# Fitting a nanobody to the helical surface of DarP

The surface this nanobody covers is mostly helical, with acidic side chains lying among hydrophobic and basic ones. It belongs to DarP, the dual-action ribosomal maturation protein of Nitrosospira multiformis.

Target sequence: MEENLADNSEREARPSKTKRKKEMHALQNIGESLVRLDSRRLIELGLPDTLMEAVLEAKRMSKHGALRRQMQLIGKLMRDVDAEPIRKKLDLWGNSSAESTARLHQLERWRERLMADQQMQALSELGQKYPDADLQRLRALARNAVKEKLANKPPKSFRALFQELQKIIPAATGERPGEGID

Starting nanobody: QVQLVESGGALVQPGGSLRLSCAASGFTVSSYSMRWYRQAPGKEREWVATIYARSDVTAYEDSVKGRFTISRDDARNTVYLQMNSLKPEDTAVYYCAKRERPGYSVIETFSWGQGTQVTVSS

In silico complex, binder last:
């Protein structure tokens, strides 16, 4: 019975390889976030020159092989950097990212409702909330998207329906209320 | 062959301004990260500013932020350092540097110029 408690304590004392793998994955995630970050925010981080150069090069790469090699370089460079201040800034800005993700989920929910038995209610709500919405176009795209799905065809109208919803429903820039107006 | 020739160093009073130039030959300045370093008497060479390859992105050492501006003129193949509100502690030899293999290696290797003397004295 005592052996189980000792085994648990020893496992916590021996997690160095597992801890290193988790730290490496966290550094890789930070590196990927840096490459996706706009230049203004990237400058604000105050990255070491070598890391900044590597990130800027990665942003210009379009070929998967070149990008993969560049992300490996960024990962190596991240090992020599104090990642905590970077992670804290990225977490702070994640509220803006979460709002963008929430908007994408909202648009997906509208599309689902338009393609289902909730179509009439969704069209009514969209027309009330967004008076300039082309409800006839939304209905036609939704009908065609259902037909594509049933026929197992490429989702052309399915994508077009999402794009139309994007035009109708404004992006929220609620991270910077005063700056978005200027 | 790579050459970097700095110019524009002078004696100025505190609060004064100078613009340093780094004329480059043997490579295109916009294809590489270009940096300014400085070395005060008895001290190690320290980084001052960077302008990154193929971008307008710049970075500065904390003590010069807001006073110094690094820029690049692609037509003249020249890098500049505009120095405003100069202080006695800015007294140093200023070096232009080309970062070899920008963004492709963890090893930092540079080509250096000869340096230009800046002296800030009342």
């Amino acid at each position: 019975m005592e052996e189980n408690l000792a085994d648990n304590s020893e496992r916590e004392a021996r997690p160095s390889k597992t801890k290193r793998k988790k730290e490496m994955h966290a550094l890789q995630n930070i590196g990927e976030s840096l490459v996706r970050l706009d230049s203004r925010r990237l400058i604000e981080l105050g990255l070491p020159d070598t890391l900044m150069e590597a990130v800027l090069e990665a942003k210009r790469m379009s070929k998967h092989g070149a990008l993969r090699r560049q992300m490996q370089l960024i990962g190596k460079l991240m090992r020599d950097v104090d990642a905590e201040p970077i992670r804290k800034k990225l977490d702070l800005w994640g509220n803006s990212s979460a709002e963008s993700t929430a908007r994408l989920h909202q648009l997906e929910r509208w599309r689902e409702r338009l393609m289902a038995d909730q179509q009439m209610q969704a069209l009514s709500e969209l027309g009330q909330k967004y008076p300039d919405a082309d409800l006839q176009r939304l209905r036609a795209l939704a009908r065609n998207a259902v037909k594509e799905k049933l026929a197992n065809k490429p989702p052309k109208s399915f994508r077009a329906l999402f794009q139309e919803l994007q035009k109708i429903i404004p992006a929220a820039t609620g991270e910077r209320p005063g700056e978005g107006i200027d | 062959q790579v050459q970097l020739v700095e110019s524009g160093g002078a004696l100025v009073q505190p609060g004064g301004s100078l613009r340093l130039s780094c004329a480059a030959s043997g490579f295109t300045v916009s294809s590489y990260s270009m940096r300014w370093y400085r070395q005060a008497p008895g001290k190690e060479r320290e980084w001052v500013a960077t302008i990154y390859a193929r971008s307008d992105v710049t970075a500065y050492e904390d003590s010069v932020k807001g006073r110094f501006t690094i820029s690049r003129d692609d037509a003249r193949n020249t890098v500049y350092l505009q120095m405003n509100s100069l202080k006695p502690e800015d007294t140093a030899v200023y070096y232009c540097a080309k970062r070899e293999r920008p963004g492709y290696s963890v090893i930092e290797t540079f080509s250096w110029g000869q340096g230009t003397q800046v002296t800030v004295s009342s």

Every structure and outcome here is a model's prediction, plausible but untested by experiment. Numbering is sequential along each chain and follows no antibody scheme. Each candidate mutates the baseline, the best nanobody so far, and is compared with it.

## Candidate 1

Does R54->G, in CDR2, improve predicted binding?

Result: No, it makes predicted binding worse. Neither this candidate nor the starting nanobody can be placed reliably on DarP, so contacts offer no explanation. The baseline stays.

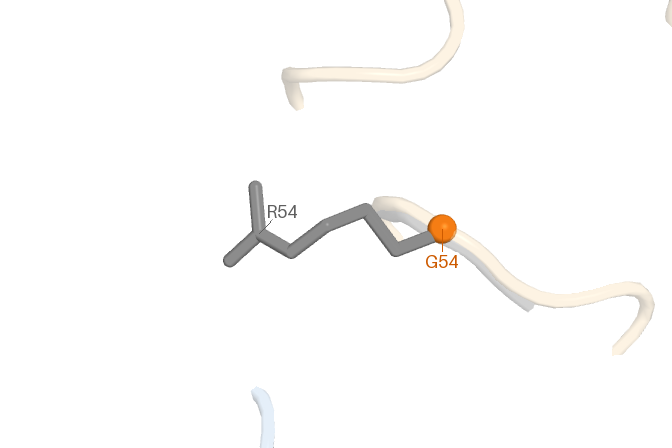
R54->G with the old binder laid onto the new pose, old side chain gray and new orange; target residues, otherwise blue, are too distant to appear. These views use one predicted model apiece and draw its polar contacts as dashes; only those that persist from model to model count as bonds in the text.

## Candidate 2

Is S31->D + R54->G, spanning CDR1 and CDR2, expected to weaken or strengthen the nanobody's grip?

Result: It weakens the predicted grip. There is still no dependable binding geometry to interpret, and both mutations are dropped.

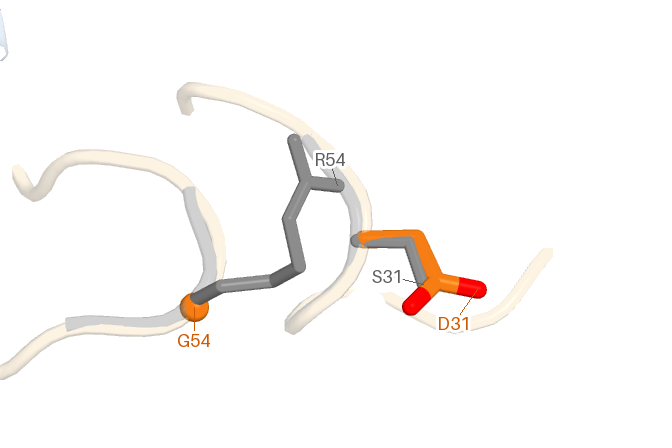
S31->D + R54->G with the old binder laid onto the new pose and no target residue near enough to draw.

## Candidate 3

Is modelled complex formation favoured or disfavoured by P102->H, in CDR3?

Result: Favoured. The nanobody now takes up a credible position, although its H102 makes no consistent contact with DarP. Proline restricts the backbone, so replacing it may let the loop adopt a more suitable shape. This becomes the baseline.

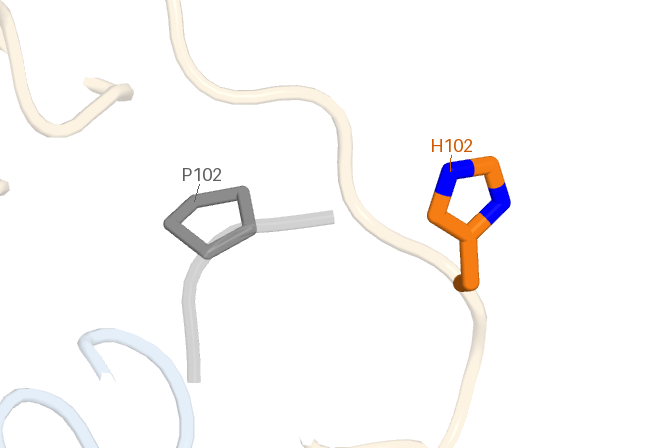
P102->H with the old binder laid onto the new pose and no target residue near enough to draw.

## Candidate 4

Does E108->D, in CDR3, improve predicted binding?

Result: No, it makes predicted binding far worse. Binder E108 rests against target D49 and hydrogen-bonds to its backbone, despite their like charges. With aspartate, the complex is no longer modelled with confidence. The charge is unchanged, which suggests that glutamate's extra reach matters. E108 stays.

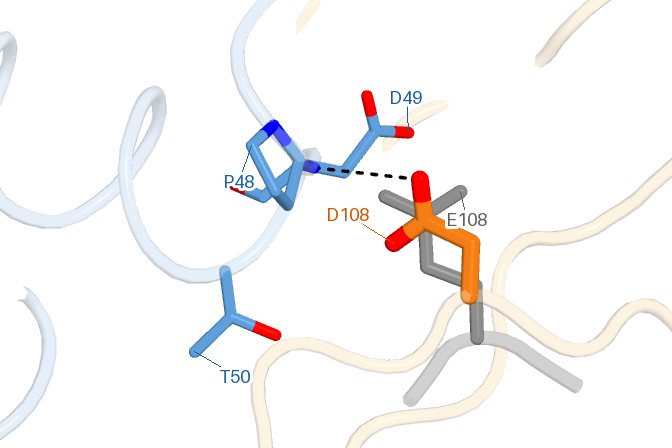
E108->D beside target P48, D49 and T50.

## Candidate 5

Would R101->H, in CDR3, weaken or strengthen the computed grip?

Result: It weakens it. Binder R101 forms a salt bridge with target E53, which histidine only grazes. Contacts elsewhere with target P48, D49 and E53 also go, though one with S39 appears. A long, positive side chain seems to suit this spot, and R101 is kept.

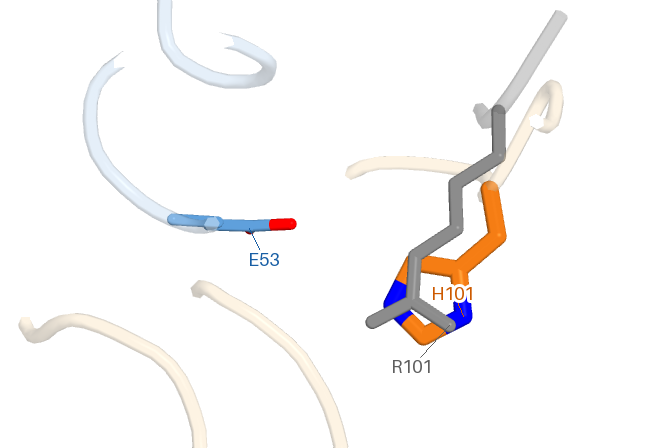
R101->H beside target E53.

## Candidate 6

Is predicted complex formation favoured or disfavoured by R99->H, in CDR3?

Result: Favoured. Arginine makes salt bridges with target D49 and E53 and a hydrogen bond to T50. Histidine gives up the bridges but lies against D49 and T50 and hydrogen-bonds to T50 and E53. Binder V57 also gains contact with target S39, and binder V106 with target L77. A compact polar ring may let the surfaces settle together better. H99 joins the baseline.

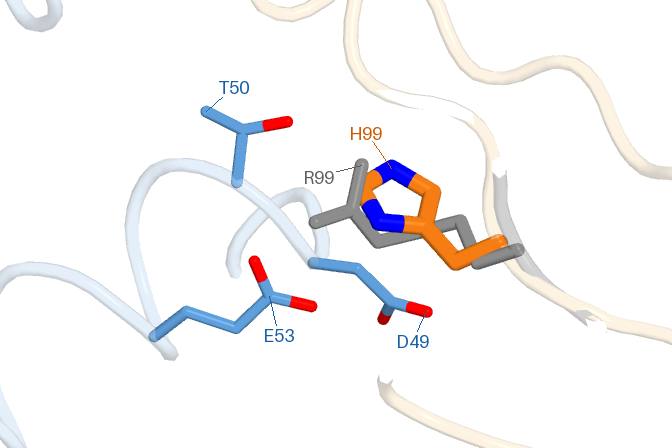
R99->H among target D49, T50 and E53.

## Candidate 7

Does R54->D improve predicted binding?

Result: No, it makes predicted binding worse. The backbone hydrogen bond to target R60 survives, but the salt bridge with target E57 goes, as do contacts elsewhere with target S39, I43 and K76. Placing a negative charge near E57 may be the cost. The baseline is unchanged.

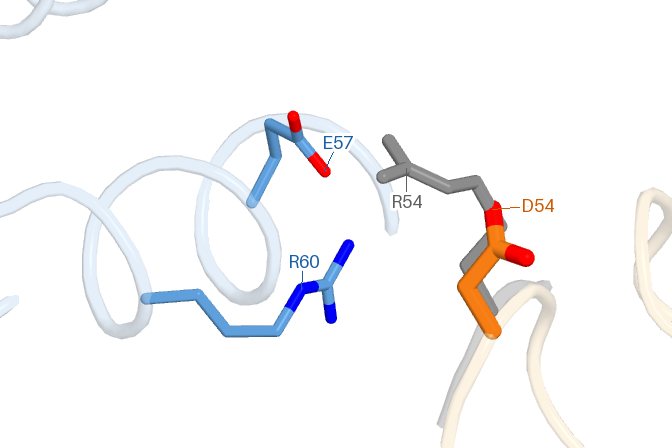
R54->D beside target E57 and R60.

## Candidate 8

Does V57->Q, in CDR2, weaken or strengthen the modelled grip?

Result: Neither, it is essentially unchanged. Valine touches target S39, I43 and L56, and glutamine keeps the hydrophobic pair, perhaps through its methylene groups. Losing contacts elsewhere with target I43 and K76 has little apparent effect. V57 stays.

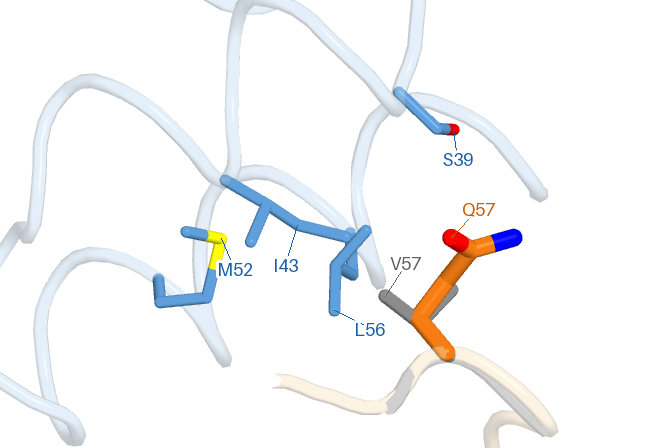
V57->Q near target S39, I43, M52 and L56.

## Candidate 9

Is computed complex formation favoured or disfavoured by E108->R?

Result: Strongly disfavoured. Glutamate lies against target P48 and hydrogen-bonds to the backbone of D49, whereas arginine leaves the nanobody without a reliable placement. Reversing the charge beside an acidic residue looks attractive, but arginine's side chain cannot accept a hydrogen bond, and that role probably matters more. E108 remains.

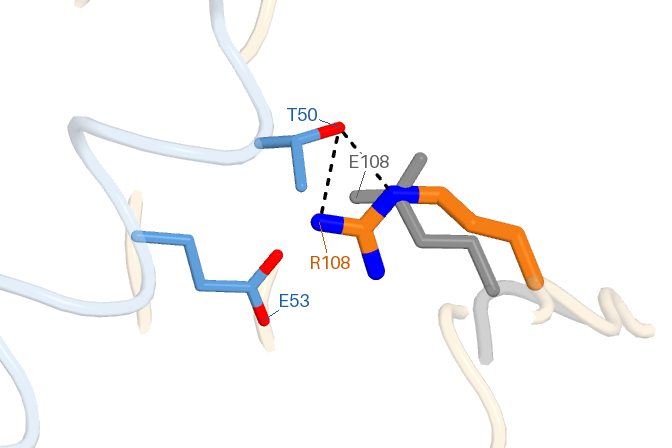
E108->R with the old binder laid onto the new pose, showing target T50 and E53.

## Candidate 10

Does Y104->G, in CDR3, improve predicted binding?

Result: Yes, slightly. Tyrosine leans on target L73 and K76, while glycine only skims K76, L77 and D80. These contacts do not explain the gain, though added loop freedom might. G104 is carried forward.

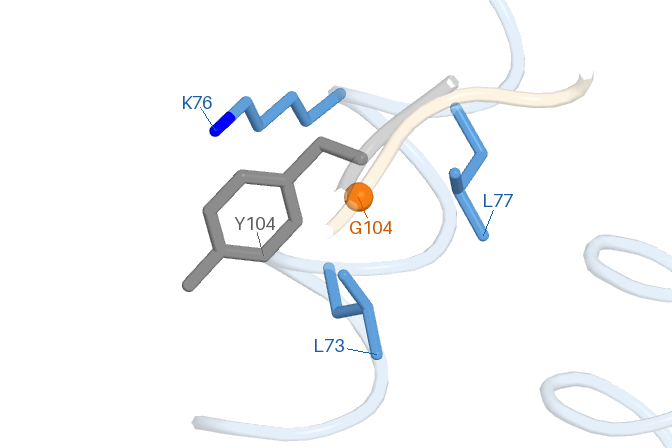
Y104->G near target L73, K76 and L77.

## Candidate 11

Would V106->I, in CDR3, weaken or strengthen the predicted grip?

Result: Neither, it is about the same. Both side chains nestle against target P48, L77, D80 and V81, so this largely hydrophobic patch appears to accept either. Binder S33 loses its contact with target D49. The baseline keeps valine.

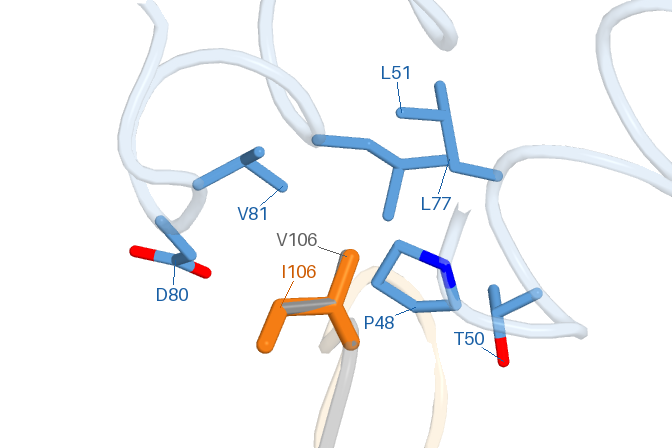
V106->I among target P48, T50, L51, L77, D80 and V81.

## Candidate 12

Is modelled complex formation favoured or disfavoured by the reversal H99->R?

Result: Disfavoured. Arginine restores the salt bridges with target D49 and E53, but binder S33 loses its contacts with both, and binder A59 parts from target I43. Again, histidine seems to allow a better overall fit, and it stays.

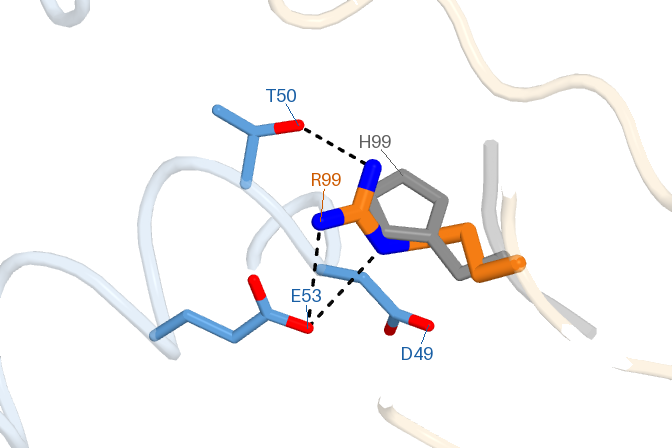
H99->R among target D49, T50 and E53.

## Candidate 13

Does R54->G improve predicted binding on the present baseline?

Result: No, it is roughly neutral. Glycine loses the salt bridge with target E57 and keeps the backbone hydrogen bond to target R60. The bridge therefore looks dispensable here. The same mutation hurts in candidate 1, a reminder that effects depend on the surrounding sequence. R54 is retained.

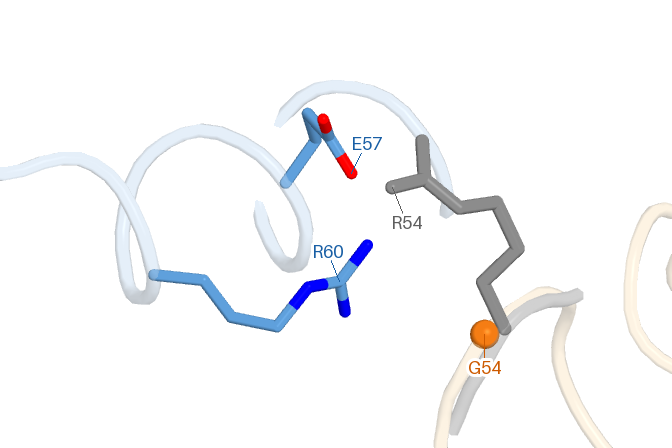
R54->G beside target E57 and R60.

## Candidate 14

Is S55->M, in CDR2, expected to weaken or strengthen the grip?

Result: It greatly weakens the predicted grip. Serine only brushes target L56 and R60. Methionine presses against both, but binder R54 loses its backbone hydrogen bond to target R60. The added bulk may push the loop out of position, and S55 stays.

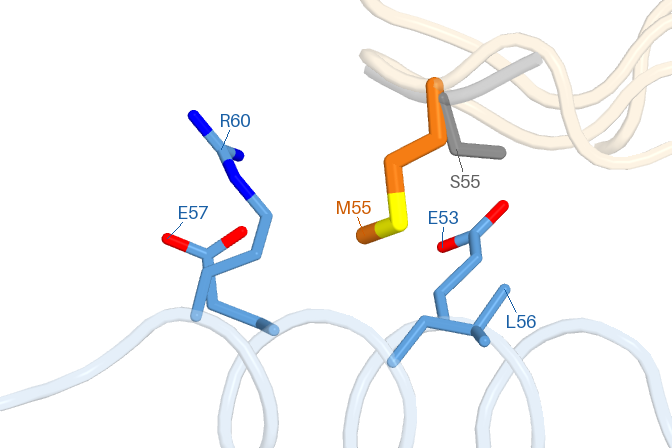
S55->M near target E53, L56, E57 and R60.

## Candidate 15

Is predicted complex formation favoured or disfavoured by S105->T + V106->I, both in CDR3?

Result: Favoured. Binder position 105 trades a backbone hydrogen bond to target T50 for glancing contacts with T50, L77 and D80. Binder I106 touches target T50 in place of V81, while binder E108 gains contact with target D49 and hydrogen bonds to the backbone and side chain of T50. Since V106->I alone is neutral, the benefit probably comes from threonine or from the pairing. Both enter the baseline.

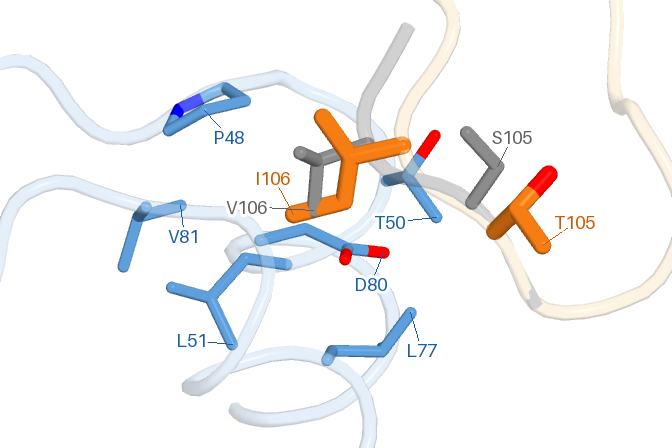
S105->T + V106->I among target P48, T50, L51, L77, D80 and V81.

## Candidate 16

Does H99->L + G104->V improve predicted binding?

Result: No, it makes predicted binding far worse. Leucine still touches target D49 but cannot make histidine's hydrogen bonds to T50 and E53. Valine settles against target L73, which glycine hardly reaches. Binder I106 and E108 also lose contacts around target P48 and T50. Lost polar bonds or a stiffer loop could be responsible, but the mutations are not tested separately. Neither is kept.

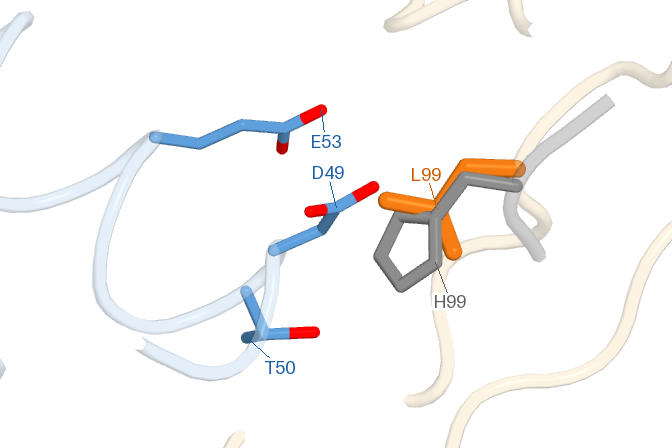
H99->L among target D49, T50 and E53.

## What DarP wants from a binder

The best design is candidate 15, carrying R99->H + P102->H + Y104->G + S105->T + V106->I. Its predicted binding is far better than that of the start, and its interface is modelled with confidence.

Final nanobody: QVQLVESGGALVQPGGSLRLSCAASGFTVSSYSMRWYRQAPGKEREWVATIYARSDVTAYEDSVKGRFTISRDDARNTVYLQMNSLKPEDTAVYYCAKHERHGGTIIETFSWGQGTQVTVSS

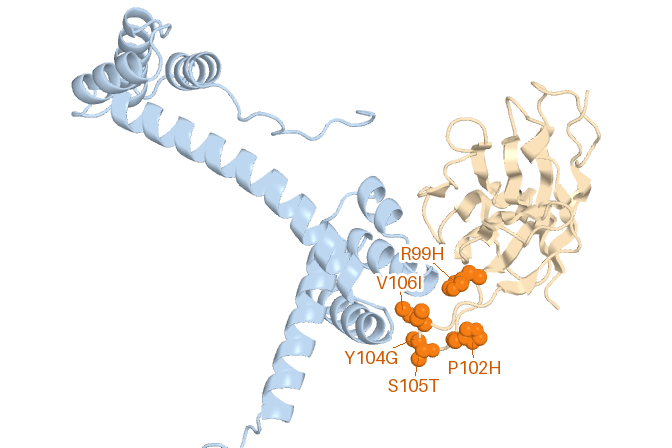
The whole final complex, with the target pale blue, the binder pale orange and side chains that differ from the start as orange spheres.

The predictions favour a polar network around target D49, T50 and E53. On the binder, this means histidine at 99 for hydrogen bonds, arginine at 101 for a salt bridge and glutamate at 108 to reach the target backbone. Binder S33 and R35 also bond to this patch, though neither is varied.

Hydrophobic contacts flank the network. Valine or isoleucine at binder 106 covers target P48 and L77, with isoleucine plus T105 doing best. Binder Y52, V57 and A59 cover target I43, M52 and L56, and glutamine is tolerated at binder 57. Within CDR3, the predictions prefer histidine to proline at 102 and, slightly, glycine to tyrosine at 104, possibly for loop shape.

They disfavour shortening binder E108 or reversing its charge, histidine at 101, aspartate at 54, a bulky methionine at 55, and leucine at 99 combined with valine at 104. On this surface, an extra salt bridge or a larger side chain can lower predicted affinity, apparently by disturbing the contacts around it.